# Side-chain swaps in a minibinder for a CENP-V/GFA domain protein

The target was a bacterial CENP-V/GFA domain-containing protein.

Target sequence: MTGRCHCGNLEIVFETNLSPKDMVPRACQCSFCRKHSTAAISDPAGHVTFLAKDPKKLNRYTFGLGSTEFLICRTCGVYVGAFMPSGDEAAFANVMASALDLREEFPNPPIAVHRTQENFEERQNRRREMWTPATLVQVPE

Starting binder sequence: QHRHMTPRELRREIERLARRIMRLAPDNPALRRIARLIARSSKADPEEARRELRQILRHLERRARQ

A model of the two together, with the target as the first chain:
């Protein structure tokens, strides 16, 4: 599946054997995600590449402990996914279903997700197992 | 594998990695375009380009074994 922000500076290539009809988006209930009306999808057996064609126009927004970066286009304001670096050459992400070209093919409404009982280590381990292996590509000038 | 590569060795490794990705993803024109773009723009930060290509390639090689 391919996707993009509105202006096209951020691109997505999501490699999965799952179809949109078999996916249930997750709506994280943290204060950031509620402001964006999020609908996150992932596949731990897949891979997602995020491409920033102009890295100066990529906002890698962080808050709290800063372990997760929220990828937002500085030009058009579209949030495309959450990205969690994990070690030297590993990273994991979820993808906003609304940023995919096939967005209208997702029939399942998002389900609310509350993770208030996890400590930091439990949350990181769950994400490494449930999120999608990911690569962020930033094209130098 | 060496931890320290000459600039010439690093550039050749980047080209090799990109070609390998393109061979393993014949039905994914978007991913092939990204691999070529990383390789062509790698001069400014060759180590970052190599890291990006290796991350993509690791997934493709894992998929190929299934």

All structures here were predicted, and the binding outcomes were computed from them rather than measured.

## 1. R33Y/R63H

In the starting design, the first reference, binder R33 and R63 formed salt bridges with target E11 and E15, respectively. When it came to R33Y/R63H, predicted binding got far worse. The mutant could not be placed reliably, perhaps because neither new side chain kept arginine's full positive charge.

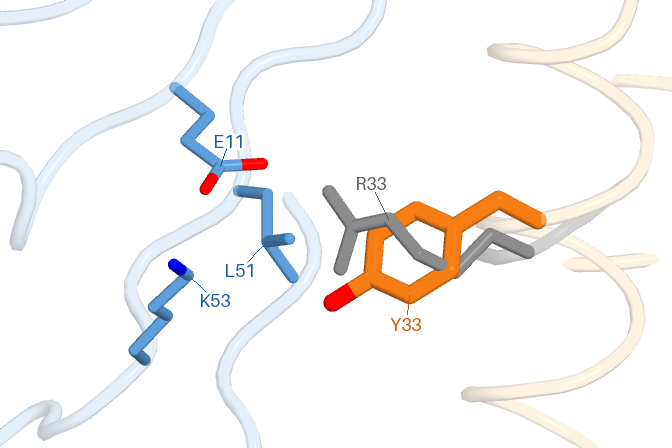
R33Y near target E11, L51 and K53, with the old side chain gray, the new one orange and target residues blue. The close-ups each come from a single predicted structure, whose polar contacts are dashed; the text counts only contacts that most of the models share.

## 2. N28M/I38M

Binder loop residue N28 grazed target V13 and E15, while I38 in helix 2 rested against target V137. The N28M/I38M mutant was predicted to perform far worse than the reference. Its position was uncertain, and flexible methionine may have fitted V137 less snugly than branched isoleucine.

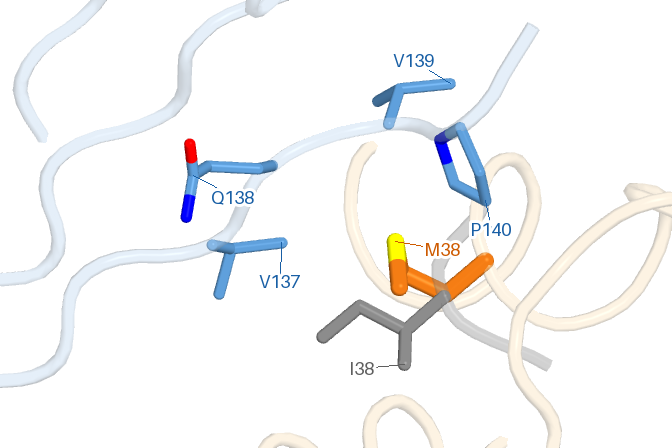
I38M beside target V137, Q138, V139 and P140.

## 3. R50E/H59Q

In binder helix 3, R50 had no lasting target contact and H59 lay against target G46 and H47. The R50E/H59Q mutant probably bound far worse, going by the prediction. No dependable complex emerged. Losing the flat ring was a plausible cause, though the charge reversal could also have mattered.

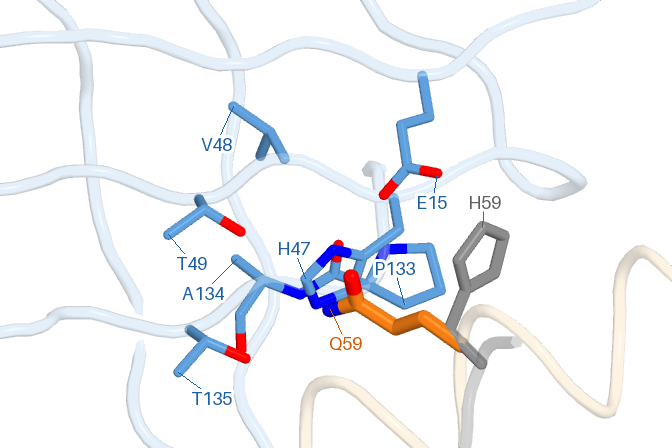
H59Q overlaid on the reference pose, near target E15, H47 and T135.

## 4. A44I/I56P

Binder loop residue A44 touched target P140, and I56 in helix 3 touched target T135. For A44I/I56P, computed affinity fell sharply relative to the reference. The binding mode was unresolved. Proline lacks the backbone NH that a helix needs, so it may have distorted helix 3.

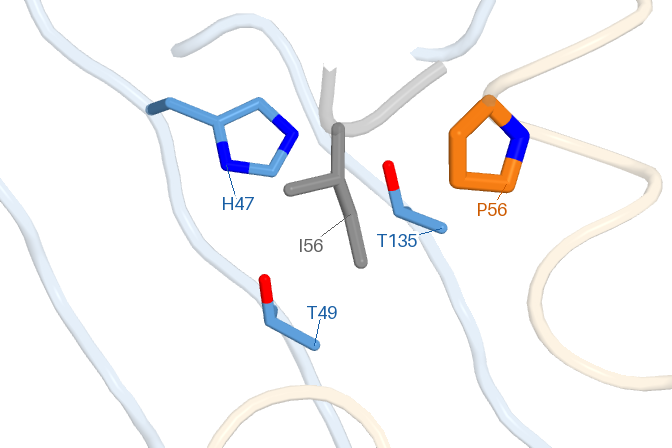
I56P overlaid on the reference pose, near target H47, T49 and T135.

## 5. L37M/R62N

Binder L37 in helix 2 sat against target L51 and V139, while R62 in helix 3 skimmed target P44 to G46 and P133. With L37M/R62N, the modelled association seemed to deteriorate greatly. No clear placement remained, possibly because leucine's shape suited that hydrophobic patch better than methionine's.

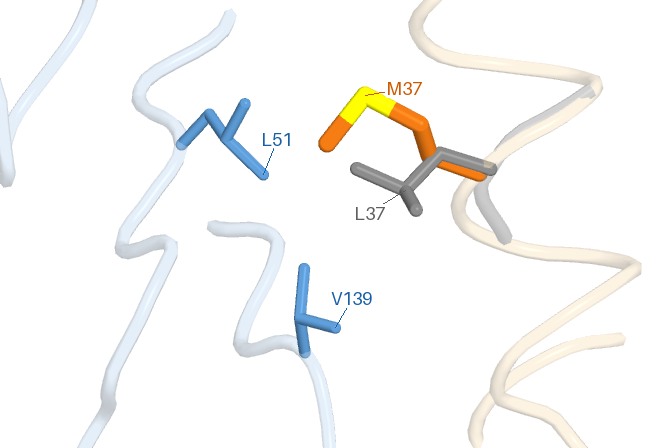
L37M overlaid on the reference pose, near target L51 and V139.

## 6. I34S/L60K

Binder I34 in helix 2 covered target T49 and L51, and L60 in helix 3 just reached target E15. As for I34S/L60K, predicted binding got much worse. The model settled on no orientation. Both swaps replaced hydrophobic side chains, which could have weakened the interface or the binder's own core.

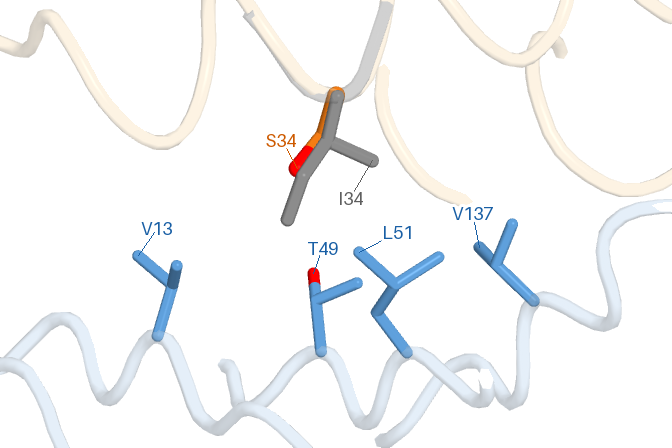
I34S overlaid on the reference pose, near target V13, T49, L51 and V137.

## 7. L37Y/R58G

Binder L37 contacted target L51 and V139, while R58 in helix 3 held target E89 by a salt bridge and a hydrogen bond to its backbone. In the prediction, L37Y/R58G performed far below the reference. New contacts could not be assigned. Tyrosine may have crowded the patch, and glycine both removed a charge and risked loosening the helix.

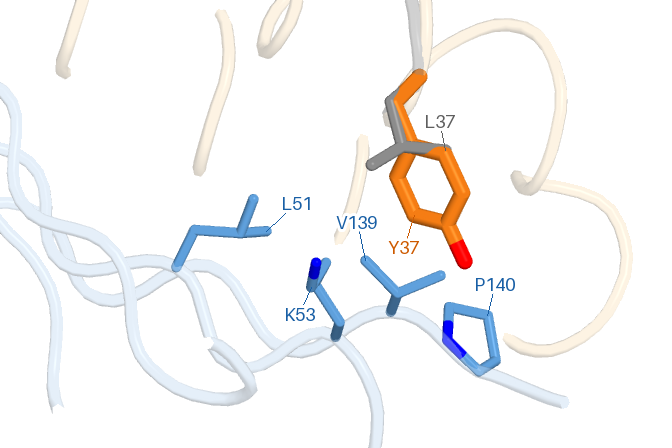
L37Y overlaid on the reference pose, near target L51, K53, V139 and P140.

## 8. I56Q/R58S

Binder I56 leaned on target T135, and R58 paired with target E89. The I56Q/R58S mutant was expected to bind far worse. It gave no trustworthy complex, perhaps because helix 3 lost a hydrophobic side chain and a salt bridge together.

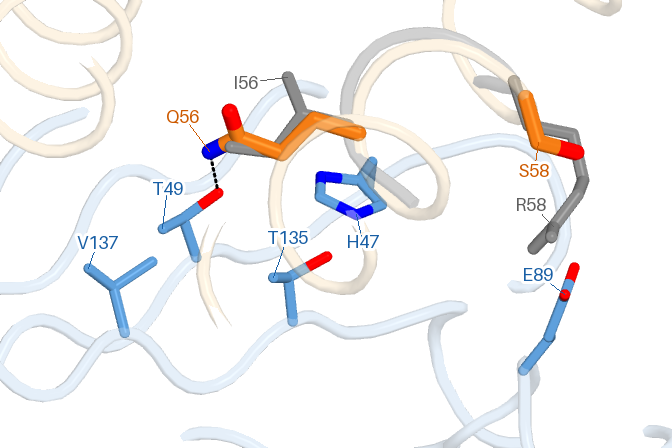
I56Q/R58S with target H47, T49, E89, T135 and V137.

## 9. A30F/R54N

Binder A30 in helix 2 brushed target T2 and V13, and R54 in helix 3 formed a salt bridge with target E89. For A30F/R54N, predicted affinity dropped steeply. The placement was unreliable, and either phenylalanine's bulk or the missing charge could have been responsible.

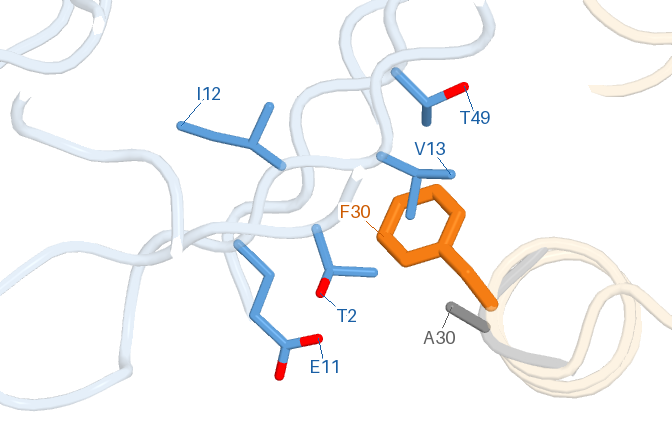
A30F overlaid on the reference pose, near target T2, E11 and V13.

## 10. S41N/H59F

Binder S41 in helix 2 met target P140, and H59 met target G46 and H47. With S41N/H59F, the computed association appeared to weaken greatly, leaving the starting design as the reference. No convincing arrangement was found. Asparagine may have been too large beside P140, or position 59 may have needed a polar group on its ring.

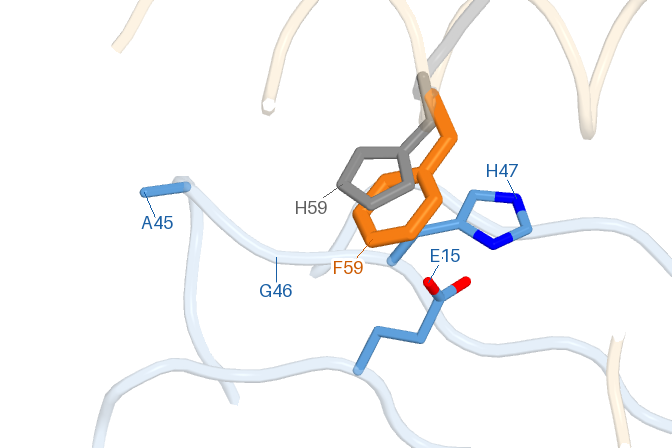
H59F overlaid on the reference pose, near target E15, A45, G46 and H47.

## 11. R3Y/E52N

Binder loop residue R3 made no persistent target contact. E52 in helix 3 lay against target V137 and hydrogen-bonded to the backbone of target Q138. When it came to R3Y/E52N, predicted binding got far better, and this mutant became the reference.

Y3 also stayed off the interface, while N52 rested on target T135. That made E52N the likelier contributor, although it was not tested alone. A short, neutral amide may have suited this target strand better than a longer carboxylate, which is costly to shield from water.

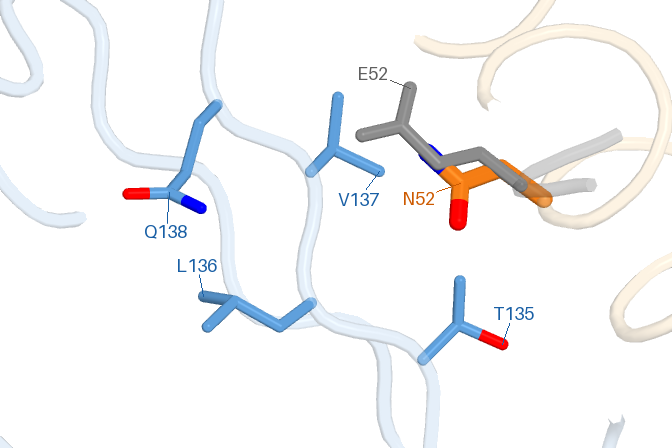
E52N beside target T135, L136, V137 and Q138.

## 12. R33Y/N52T

Binder R33 paired with target E11, and N52 touched target T135. The R33Y/N52T mutant performed far worse than the new reference in the prediction. Its bound position was unclear. R33Y had also featured in mutant 1, casting suspicion on the lost salt bridge, but threonine's effect could not be separated.

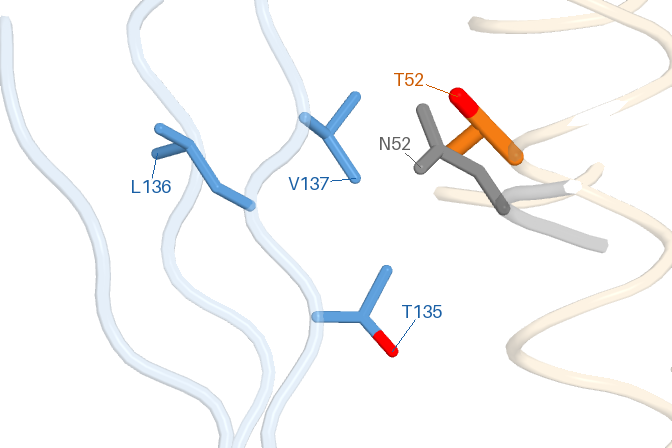
N52T beside target T135, L136 and V137.

## 13. I38E/R63L

Binder I38 covered target V137, and R63 formed a salt bridge with target E15. By the model's estimate, I38E/R63L probably bound far worse. No reliable complex resulted. The chemistry looked mismatched at both sites, with a charge offered to valine and a hydrocarbon to glutamate.

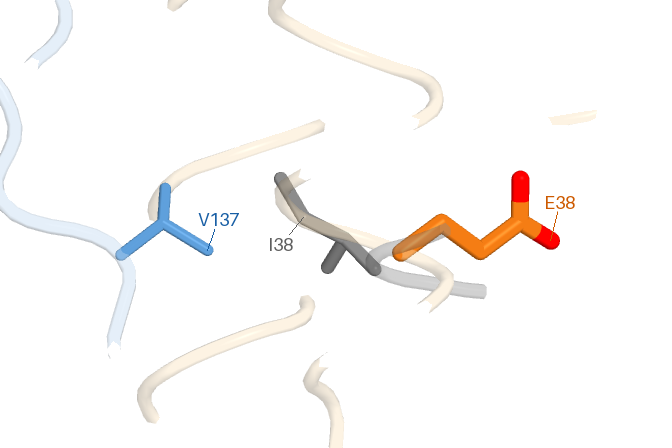
I38E overlaid on the reference pose, near target V137.

## 14. N28L/R54K

Binder N28 lightly touched target V13 and E15, while R54 paired with target E89. For N28L/R54K, predicted affinity fell relative to the reference. L28 settled against target E15 and binder A30 against target V13, but K54 kept no stable contact. The added packing apparently did not repay the lost salt bridge, which may have needed arginine's reach.

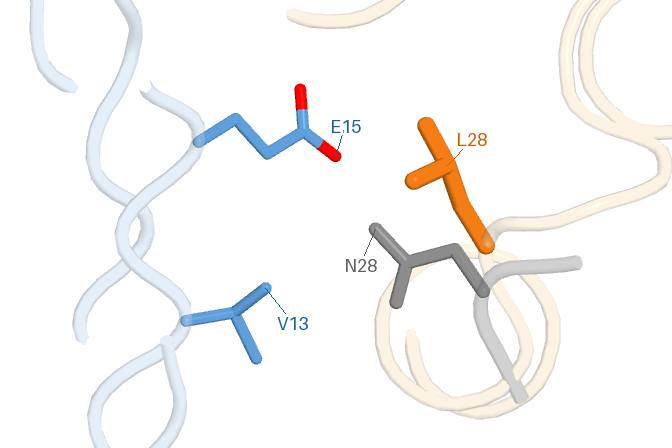
N28L beside target V13 and E15.

## 15. N28K/H59W

Binder N28 grazed target V13 and E15, and H59 now lay against target E15, G46 and H47. With N28K/H59W, the modelled association seemed to deteriorate severely.

K28 formed a salt bridge with E15, while W59 kept histidine's partners and hydrogen-bonded to the target backbone at A45 and G46. Binder A30 also met target V13, and N52 hydrogen-bonded to the backbone of target L136. These gains did not explain the decline.

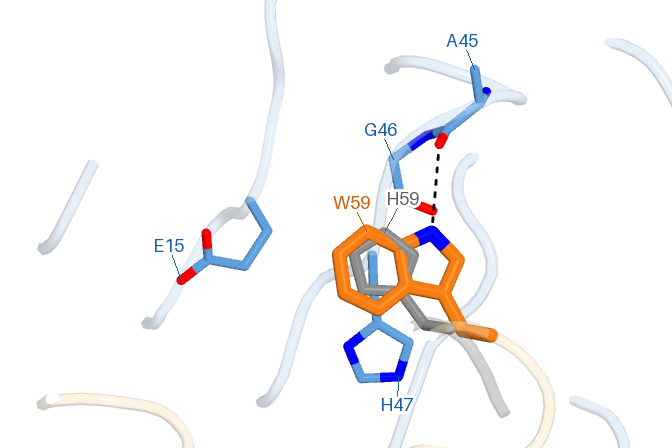
H59W beside target E15, A45, G46 and H47.

## 16. L31S/R63S

Binder L31 in helix 2 only skirted target V13, E15 and T49, whereas R63 paired with E15. As for L31S/R63S, predicted binding got much worse. S31 hydrogen-bonded to E15 and binder A30 met V13, but S63 scarcely reached target A45. A neutral hydrogen bond was probably a poor substitute for the salt bridge, and losing leucine may have loosened the binder's fold.

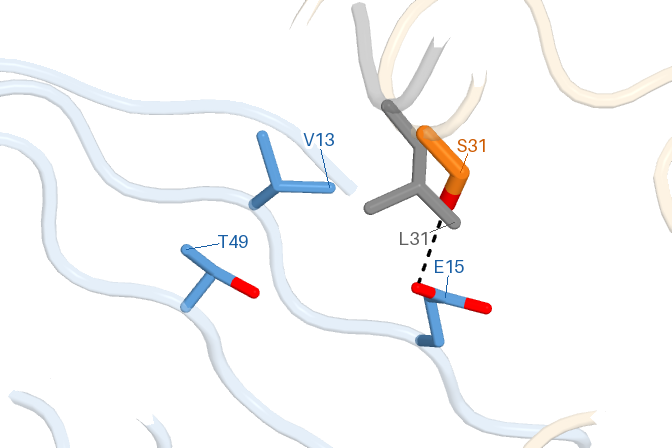
L31S beside target V13, E15 and T49.

## 17. K43D/N52Q

Binder loop residue K43 had no regular target partner, and N52 sat on target T135. The K43D/N52Q mutant was predicted to perform worse than the reference. D43 stayed unengaged, while Q52 touched target T135 and V137 and hydrogen-bonded to the L136 backbone. The contacts did not account for the loss, which might have reflected glutamine's flexibility or the charge reversal.

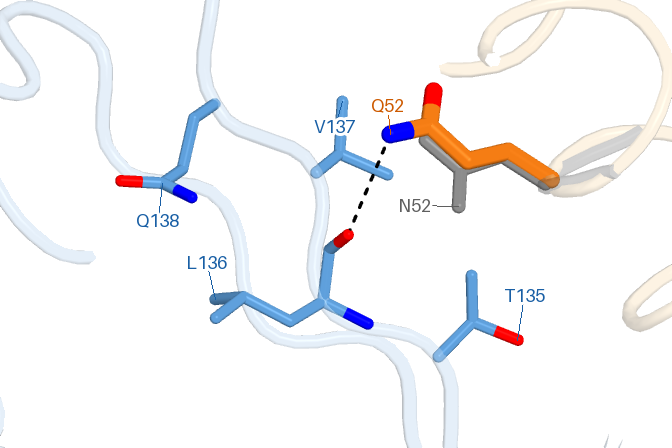
N52Q beside target T135, L136, V137 and Q138.

## 18. Y3P/A30P

Binder Y3 had no lasting target contact, and A30 brushed target T2 and V13. The Y3P/A30P mutant probably bound worse, according to the prediction. P3 remained unengaged and P30 pressed against T2. The contacts gave no clear reason, though either proline could have constrained the backbone unfavorably.

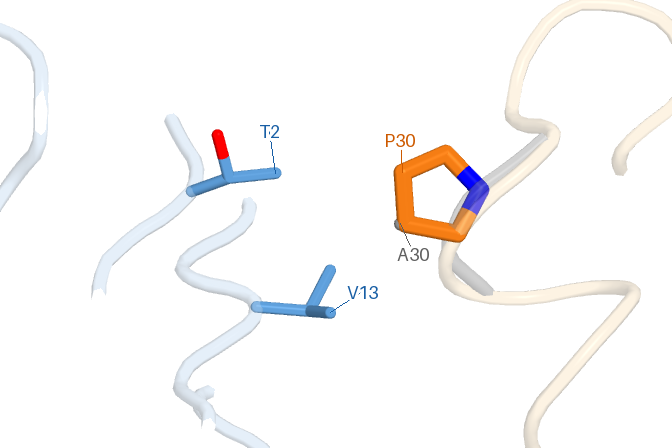
A30P beside target T2 and V13.

## 19. R51K/H59Y

In binder helix 3, R51 lay against target E89, and H59 against target E15, G46 and H47. For R51K/H59Y, predicted affinity rose relative to the reference, and both swaps were kept.

K51 and Y59 retained those partners. Elsewhere, binder A30 met target V13, N52 hydrogen-bonded to the backbone of target L136, and R54 added packing against E89. Tyrosine may have helped by offering a polar-tipped ring without tryptophan's bulk, but its effect was not separated from that of R51K.

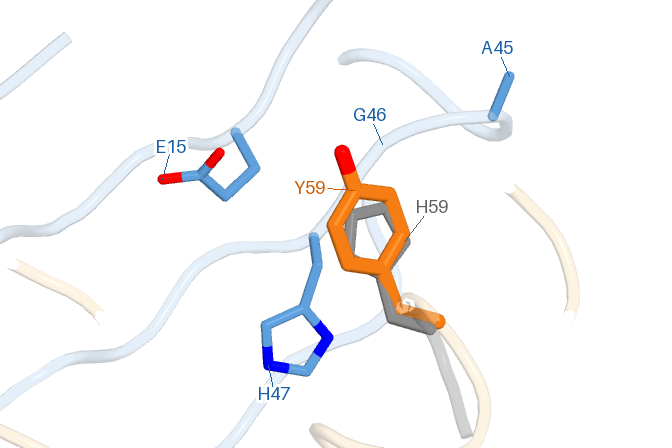
H59Y beside target E15, A45, G46 and H47.

## The final design and what the predictions favored

The best design carried R3Y/R51K/E52N/H59Y, from mutants 11 and 19. It was predicted to bind far better than the start, with a confidently modelled interface.

Final binder sequence: QHYHMTPRELRREIERLARRIMRLAPDNPALRRIARLIARSSKADPEEARKNLRQILRYLERRARQ

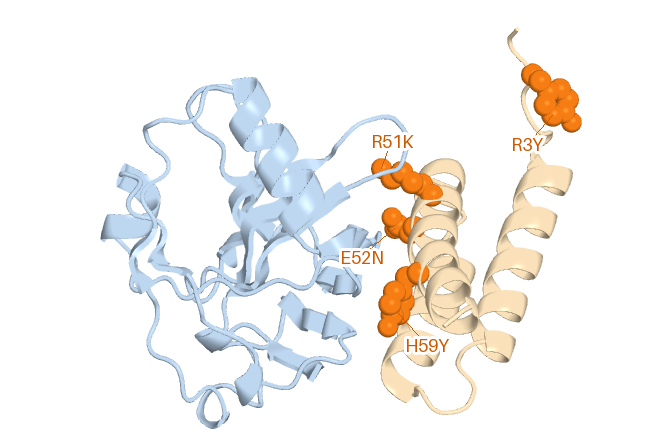
The final complex, with the target pale blue, the binder pale orange and the side chains changed by R3Y/R51K/E52N/H59Y as orange spheres.

Every mutant paired two swaps, so preferences at single positions remained inferences. The predictions favored a hydrophobic face on binder helix 2, where I34, L37 and I38 covered target V13, T49, L51, V137 and V139. Small binder residues lay at its edges, with A30 on target V13, and S41 and A44 on target P140. Arginines were favored opposite the target's glutamates: R33 at E11, R63 at E15, and R54 and R58 at E89.

Along helix 3, the best model placed a short, neutral asparagine at 52 against target T135 and L136, with binder Q55 hydrogen-bonding to T135 and the E89 backbone. A ring with a polar group, histidine or tyrosine, appeared to suit position 59 beside target E15, G46 and H47.

The predictions disfavored mutants that removed those arginines, reshaped the hydrophobic face or made it polar, or put proline or glycine in the helices. Extra contacts alone were a poor guide, since several mutants gained them and were still predicted to bind worse.